# A minibinder against a Cytophagales GNAT family N-acetyltransferase

A tyrosine on a target loop, met by a row of side chains from one binder helix, is the most distinctive residue of this site. The target is a GNAT family N-acetyltransferase from Cytophagales, possibly one domain of the full protein, and the binder has 67 residues. All structures and binding effects described here, however reasonable they look, are computed and not measured.

Target sequence: METEQLKPVGVGERLERIRVGDADALSALCLEIYPQYYLHLWHDNGAWYQHMRYSPAALARELADAQTEFYWIKKEGYPVGYLKINLYARPDVDALPGAGLEIERIYLLRAYAGMGLGQGAMAWAEAVARWLGRDYAFLYTMDSSDARWFYEKIGYEKRGETRLAFEKMKPEYRGMYLMIKELR

Starting binder: MSKVEKVFEILKEIFSEKLSEKDFDHLYEIVMYFFPDLDDKLSFEELYKKILNVFENFYLRKVYRFI

The two are predicted to dock like this:
Amino acid sequence: METEQLKPVGVGERLERIRVGDADALSALCLEIYPQYYLHLWHDNGAWYQHMRYSPAALARELADAQTEFYWIKKEGYPVGYLKINLYARPDVDALPGAGLEIERIYLLRAYAGMGLGQGAMAWAEAVARWLGRDYAFLYTMDSSDARWFYEKIGYEKRGETRLAFEKMKPEYRGMYLMIKELR
Amino acid sequence: MSKVEKVFEILKEIFSEKLSEKDFDHLYEIVMYFFPDLDDKLSFEELYKKILNVFENFYLRKVYRFI
Repeated sequence: METEQLKPVGVGERLERIRVGDADALSALCLEIYPQYYLHLWHDNGAWYQHMRYSPAALARELADAQTEFYWIKKEGYPVGYLKINLYARPDVDALPGAGLEIERIYLLRAYAGMGLGQGAMAWAEAVARWLGRDYAFLYTMDSSDARWFYEKIGYEKRGETRLAFEKMKPEYRGMYLMIKELR
Repeated sequence: MSKVEKVFEILKEIFSEKLSEKDFDHLYEIVMYFFPDLDDKLSFEELYKKILNVFENFYLRKVYRFI
């Protein structure tokens, strides 16, 4: 068995690596979370997107991606959300040297929002980025939401804009901000 | 040329109409960061499957940003 490198321990609530064999459980959680927040974005109430991205098969492909890690966000031993990070990524903007860590998805069941679990997951992702020697962490957030405020408070800056290309998404929700935090 | 590099060149040809040279430069960095120490541990077919998965997920993120 190959020696696995030690990873930093998360702050606050437990974060546990999701394995390829957990794809069914991850799918169930994703399909419980997504309707609590995002159906209104889509002309078809999110049916197409959820099937395309949150099926067990689709998630198994992502879980098997060498540059991608998923983590359960746990409260009292139970998964109540998840985090997806991409370990060797670059945002689509000019002139950032090296590779960053992308915080691609961070989601919680609505009943568990507002308890600091999201902040703990962000701190974990940044600790992983520092352990890997990444110069920055980045994410995309919808320009139609107030989440930008949260990211700015924890040190992210808007560094660009992009648009999602989904035909089934309502046009007013396709705008995204690129948010970047330089790490030391 | 290592197995990893041979697999990369095959996949570059397969994705030539979907991805740009900038995309292939980035994919090369990813592949050479994560796979070189697996070159003598995995068969050509095992490496091909794993690296293909990296290419496919990269393409899907390029076309379909997750939300």

The tyrosine is the target's Tyr88. In the starting design, binder helix 2 runs along it and the nearby Ala66, Gln67 and Arg90. Helix 3 reaches the target's Arg61 and Asp65, and the binder's tail, Tyr64 to Ile67, lies among aromatic, aliphatic and charged target residues. Edits always refer to the binder, and each round is built on and compared with the best design so far.

## Helix 2 and the Tyr88 loop

Round 1 introduces Y33E+D37P, and predicted affinity is higher. Binder Tyr33 rests against the target's Tyr88; Glu33 keeps that contact and adds a salt bridge to the target's Arg134. Glutamate seems suited to this spot because its methylene groups can lie against the ring while its carboxylate reaches the arginine. Position 37 has no lasting target contact as aspartate or proline. The salt bridge is the likelier source of the gain, although this round cannot separate the edits. Both are carried forward.

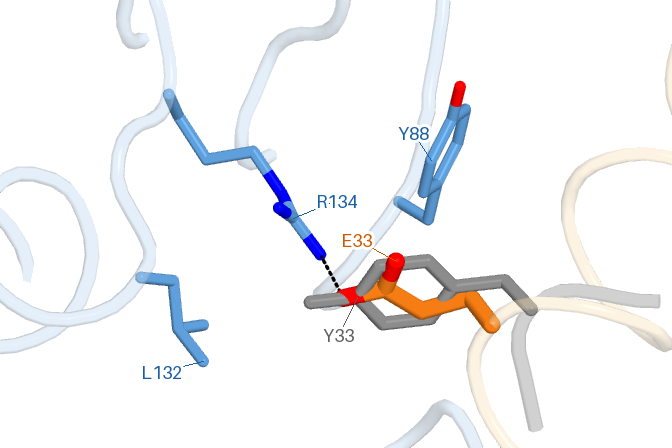
Y33E beside target Tyr88, Leu132 and Arg134, with the old side chain in gray, the new one in orange and target residues in blue. Here and below, any dashes link polar atoms that lie close in one sampled model; some don't hold up in repeat predictions, and the text doesn't count them.

Round 2 tests M32Q, which leaves predicted binding essentially unchanged. Neither side chain engages the target from this helix 2 position. A backbone hydrogen bond appears far away, between binder Ile67 and target Tyr54, without evident benefit. Met32 stays.

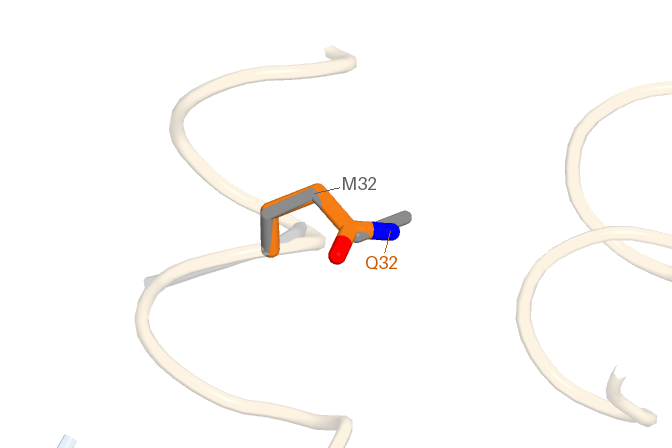
M32Q, with no target residue near enough to draw.

## The C-terminal tail and the outer surface

With F66S, in round 3, the binder is predicted to bind more tightly. Phe66 in the tail touches the target's Tyr49 and Phe166, whereas Ser66 sits against target Glu104 and Arg105 and hydrogen-bonds to both. Binder His26 also gains a hydrogen bond to the backbone of target Tyr88. A small hydroxyl side chain apparently suits this charged patch, offering bonds that a phenyl ring cannot. Ser66 is kept.

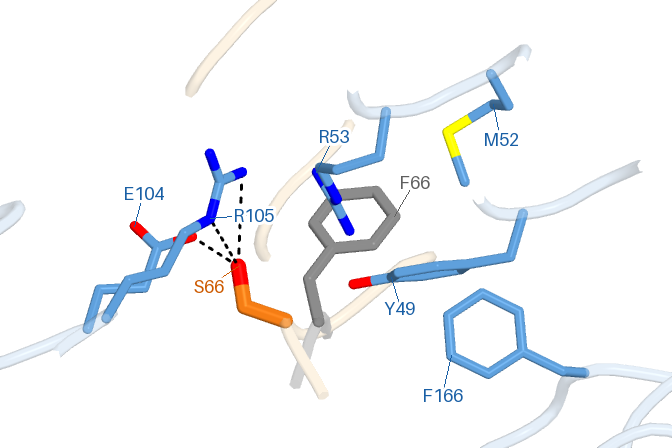
F66S among target Tyr49, Arg53, Glu104, Arg105 and Phe166.

Round 4 combines S2T+S20T+S66F and gives a predicted loss. Binder loop positions 2 and 20 are clear of the target before and after. The restored Phe66 leans on target Arg53 and gives up the bonds to Glu104 and Arg105. Its binder neighbors also lose backbone hydrogen bonds, Tyr64 to target Arg53 and Ile67 to target Tyr49. Given round 3, the ring is the probable cause, perhaps by shifting the tail. None of the edits is retained.

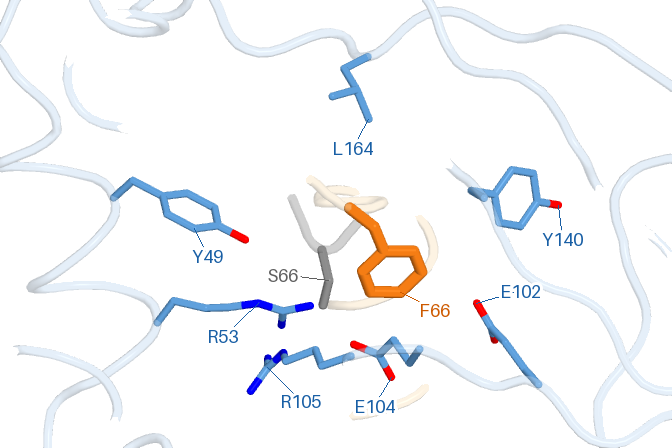
S66F with target Tyr49, Arg53, Glu104, Arg105 and Tyr140.

K18L, in round 5, makes no appreciable difference to predicted affinity. This helix 1 position makes no persistent target contact with either residue, so the added hydrophobic surface has no partner there. Binder Ile67 loses touch with target Met142, at no apparent cost. Lys18 remains.

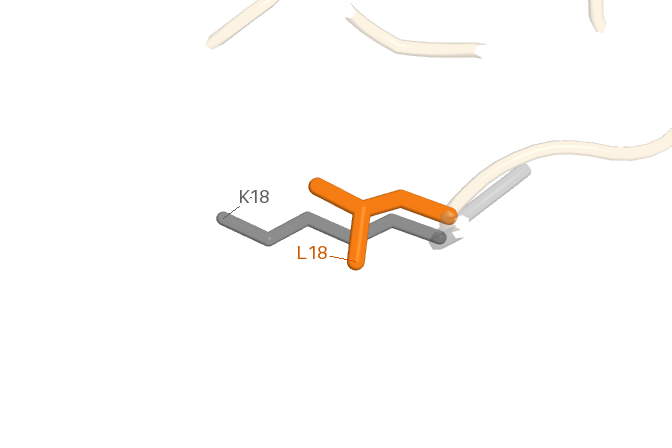
K18L, with no target residue within drawing distance.

Round 6 makes the edit I67D, and predicted binding is sharply reduced. Ile67, the binder's terminal residue, nestles among the target's Trp42, Tyr49, Met142, Leu164, Met169 and Met176, while its backbone bonds to Tyr49 and Tyr107. Asp67 retains only the bond to Tyr107. A carboxylate is costly to strip of water and probably cannot settle in such a nonpolar pocket. Helix 2 is affected too, as binder His26 loses its hydrogen bond to target Tyr88 and Glu33 loses contact with the same residue. The edit is discarded.

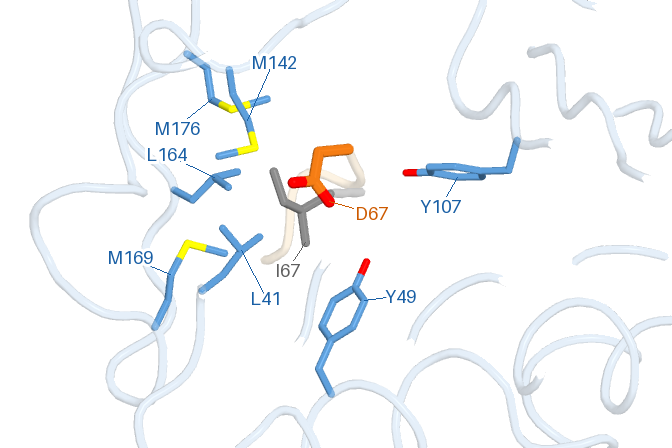
I67D amid target Tyr49, Tyr107, Met142, Leu164, Met169 and Met176.

Round 7 brings I10K+S20T+P36K and a predicted gain. These binder positions, in helix 1, a loop and helix 2, have no sustained target contact before or after. Elsewhere, binder Arg61 merely ceases to touch target Glu104, so the contacts do not explain the result. Replacing a proline might steady helix 2, and the lysines alter the binder's charge, but no edit can be credited individually. All three are carried forward.

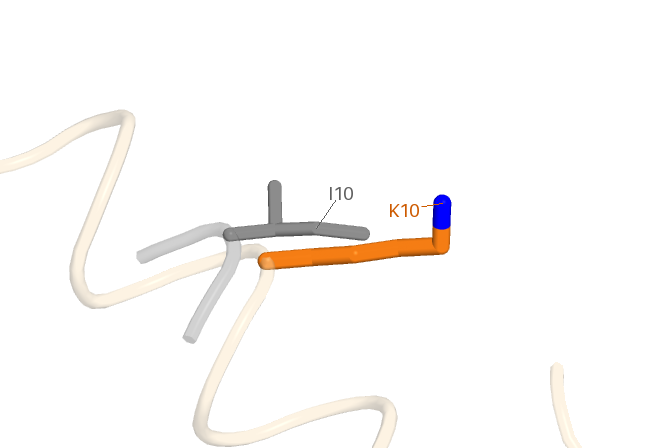
I10K, with no target residue close enough to show.

Y64D follows in round 8, and predicted affinity is much lower. Binder Tyr64 lies against the target's Trp48 and Phe166, and its backbone hydrogen-bonds to target Arg53. With Asp64 the complex cannot be modelled reliably, so no new contacts can be described. A short, charged side chain presumably cannot replace the broad ring between these aromatic partners. Tyr64 stays.

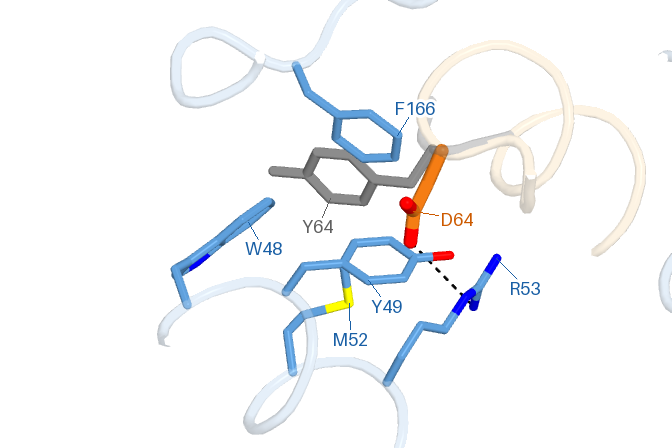
Y64D near target Trp48, Tyr49, Met52, Arg53 and Phe166.

In round 9, R65M produces a large predicted loss. Binder Arg65 extends along the target's Tyr140 and Leu164 and forms a salt bridge with target Asp92. Met65 preserves the nonpolar contacts and adds target Thr162, but cannot form the bridge; binder Asn57 also no longer lies against target Asp65. Since the packing survives, the positive charge appears to be what is missed. The edit is dropped.

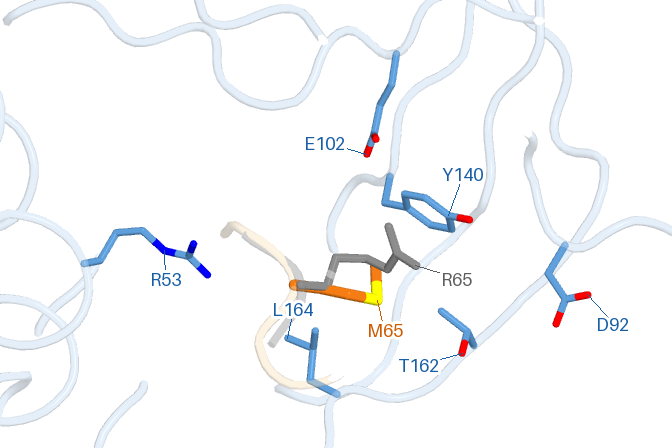
R65M with target Asp92, Glu102, Tyr140, Thr162 and Leu164.

## Helix 2, the tail and surrounding positions

The I30R variant of round 10 is predicted to bind far more weakly. Ile30 in helix 2 fits against the target's Gln67 and Tyr88, while the arginine variant yields no trustworthy binding arrangement. A long, charged side chain is probably hard to accommodate where a compact nonpolar one meets the tyrosine. Ile30 is retained.

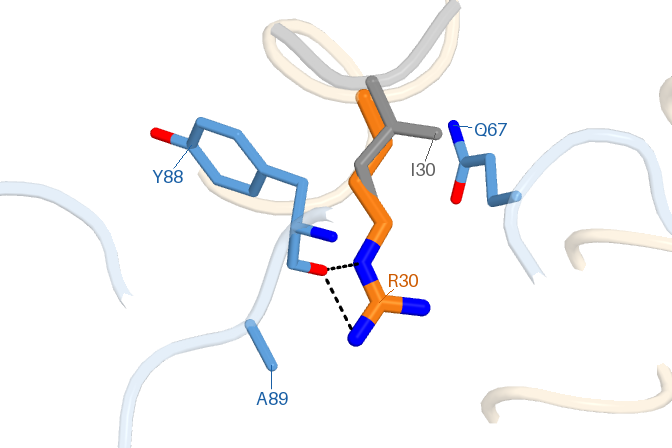
I30R beside target Gln67, Tyr88 and Ala89.

Round 11 pairs K18L+S66F, and predicted binding is reduced. Position 18 again stays off the target. Phe66 now touches target Phe166 in place of the serine's hydrogen bonds to Glu104 and Arg105. Binder Tyr64 loses its backbone bond to target Arg53, and Ile67 draws away from target Trp42 and Leu164. K18L alone was neutral, which points to the phenylalanine; as in round 4, the ring seems to unsettle its neighbors. Neither edit is kept.

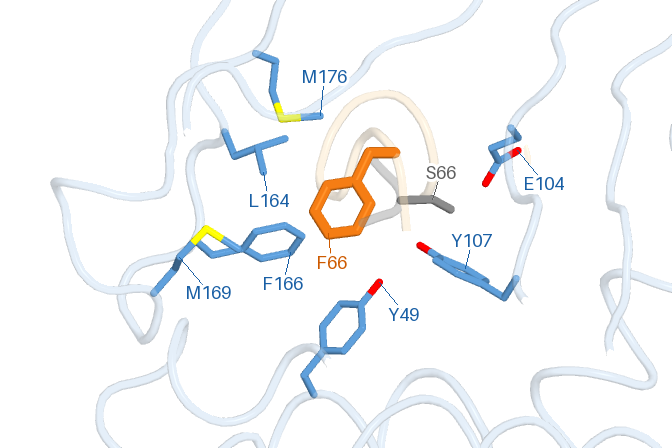
S66F among target Tyr49, Glu104, Tyr107, Leu164 and Phe166.

For V7A, in round 12, predicted affinity is about the same. This helix 1 position has no regular contact with the target, and shortening it offers the interface nothing new. The best design so far keeps Val7.

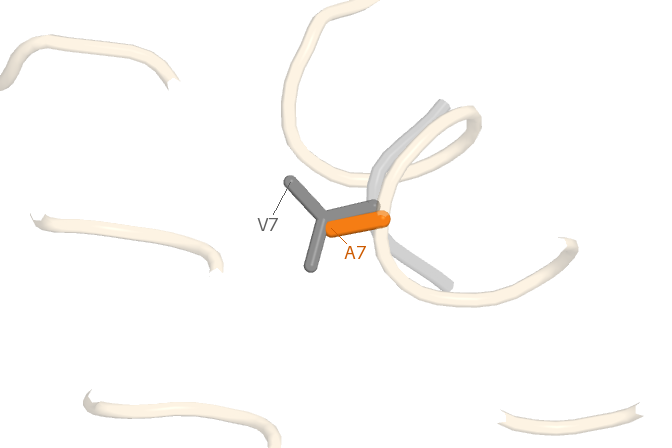
V7A, with no target residue in drawing range.

Round 13 tests E33D, and the result is a large predicted loss. Asp33 still touches the target's Tyr88 but lacks the salt bridge that Glu33 makes with target Arg134. The charge is the same and the side chain is one methylene shorter, so reach is the likely difference, with aspartate's lower helix propensity possibly adding to it. This supports a role for the bridge in round 1. Glu33 stays.

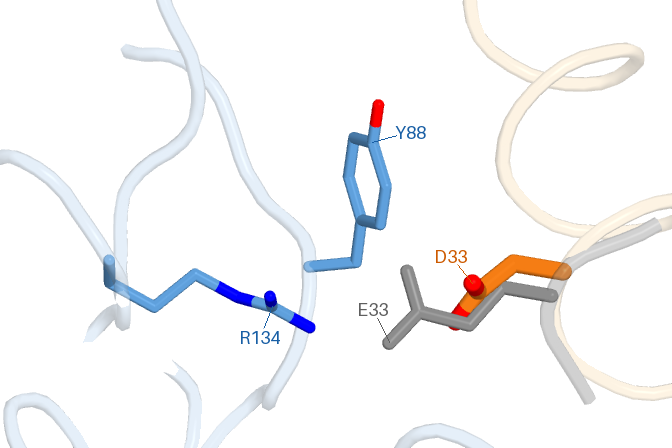
E33D with target Tyr88 and Arg134.

Predicted binding is effectively unchanged by D40G in round 14. This binder loop position has no enduring target contact as either residue, and the lost charge and added flexibility appear to be tolerated. The edit is not adopted.

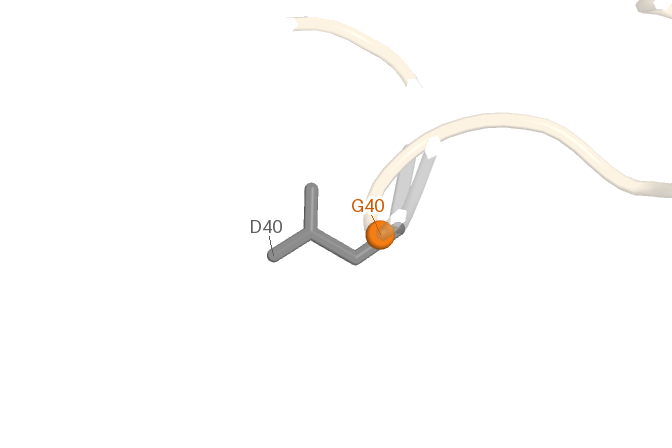
D40G, with no target residue sufficiently near to draw.

Round 15 introduces F34A+S66A, and predicted affinity falls steeply. Binder Phe34 covers the target's Ala66, Gln67 and Leu87, whereas Ala34 only grazes Ala66. In the tail, Ala66 has no hydroxyl for target Glu104 and Arg105 and makes no lasting contact. Binder His26 also loses its bond to the backbone of target Tyr88. Either the missing ring or the missing hydroxyl could contribute, and their shares are unknown. Both edits are set aside.

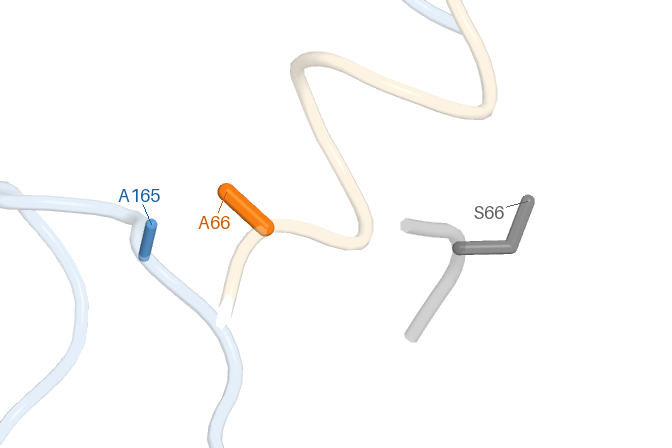
S66A near target Ala165, with the old binder laid onto the new pose.

## The charged contacts of helices 2 and 3

With E33K+R61M, in round 16, predicted binding is greatly reduced. Beforehand, binder Glu33 pairs with target Arg134, and binder Arg61 in helix 3 pairs with target Asp65 while touching Asn86 and lying near the like-charged Lys84. The variant has no dependable modelled position on the target. Lysine would face a positive partner, and methionine cannot form a salt bridge, so either edit could be responsible. Neither is retained.

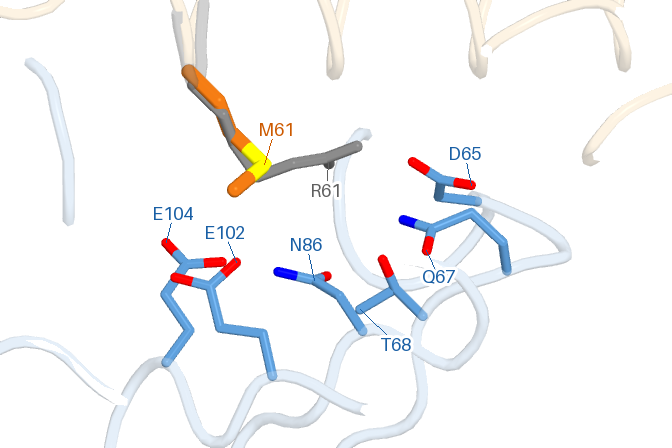
R61M near target Asp65, Gln67, Thr68, Asn86 and Glu102, with the variant laid onto the earlier design's pose.

Round 17 tests R61L alone and gives a large predicted loss. The complex is again too uncertain for its contacts to be read. Leucine would relieve any repulsion from target Lys84, but it forfeits the salt bridge to target Asp65 and brings a nonpolar group into polar surroundings. The arginine's charge pairing appears to outweigh that repulsion, which is also consistent with round 16. Binder Arg61 stays.

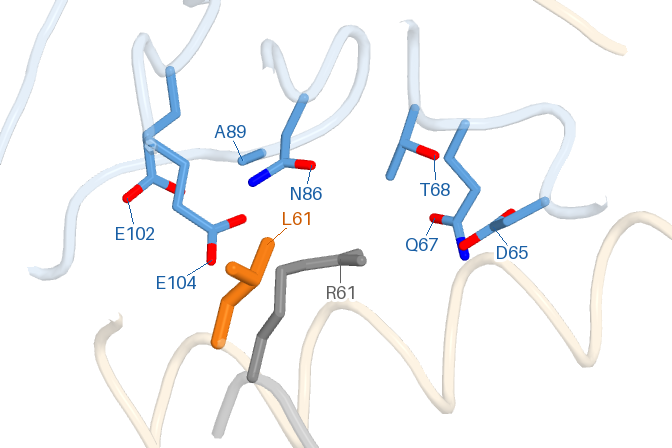
R61L beside target Asp65, Gln67, Thr68, Asn86 and Glu102.

## The interface as a whole

The best design overall comes from round 7 and carries I10K+S20T+Y33E+P36K+D37P+F66S. It is predicted to bind much more tightly than the starting design, and its interface is modelled with confidence.

Final binder: MSKVEKVFEKLKEIFSEKLTEKDFDHLYEIVMEFFKPLDDKLSFEELYKKILNVFENFYLRKVYRSI

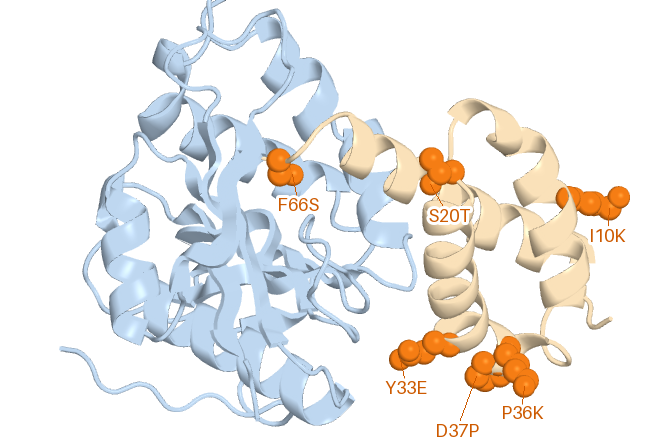
The whole final complex, with the target in pale blue, the binder in pale orange and side chains that differ from the start as orange spheres.

Along helix 2, the predictions favor a compact nonpolar residue at binder position 30, against target Gln67 and Tyr88, and glutamate at 33, long enough to reach target Arg134. A large hydrophobic residue at 34 also seems preferred, although it was changed only alongside another edit. Binder His26 and Glu29 engage target Tyr88 and Arg90, and Asn53 and Asn57 bond to the backbone of target Arg61, but these positions are untested. On helix 3, arginine is favored at binder position 61, opposite target Asp65.

In the tail, the predictions favor an aromatic ring at 64 for target Trp48 and Phe166, and arginine at 65 for target Asp92. They favor a small hydrogen-bonding residue at 66 for target Glu104 and Arg105, and an aliphatic side chain at 67 for the pocket around target Tyr49, Leu164 and Met176. They disfavor charge at binder positions 30, 64 and 67, nonpolar replacements for the arginines at 61 and 65, a shorter acid at 33 and a bulky ring at 66.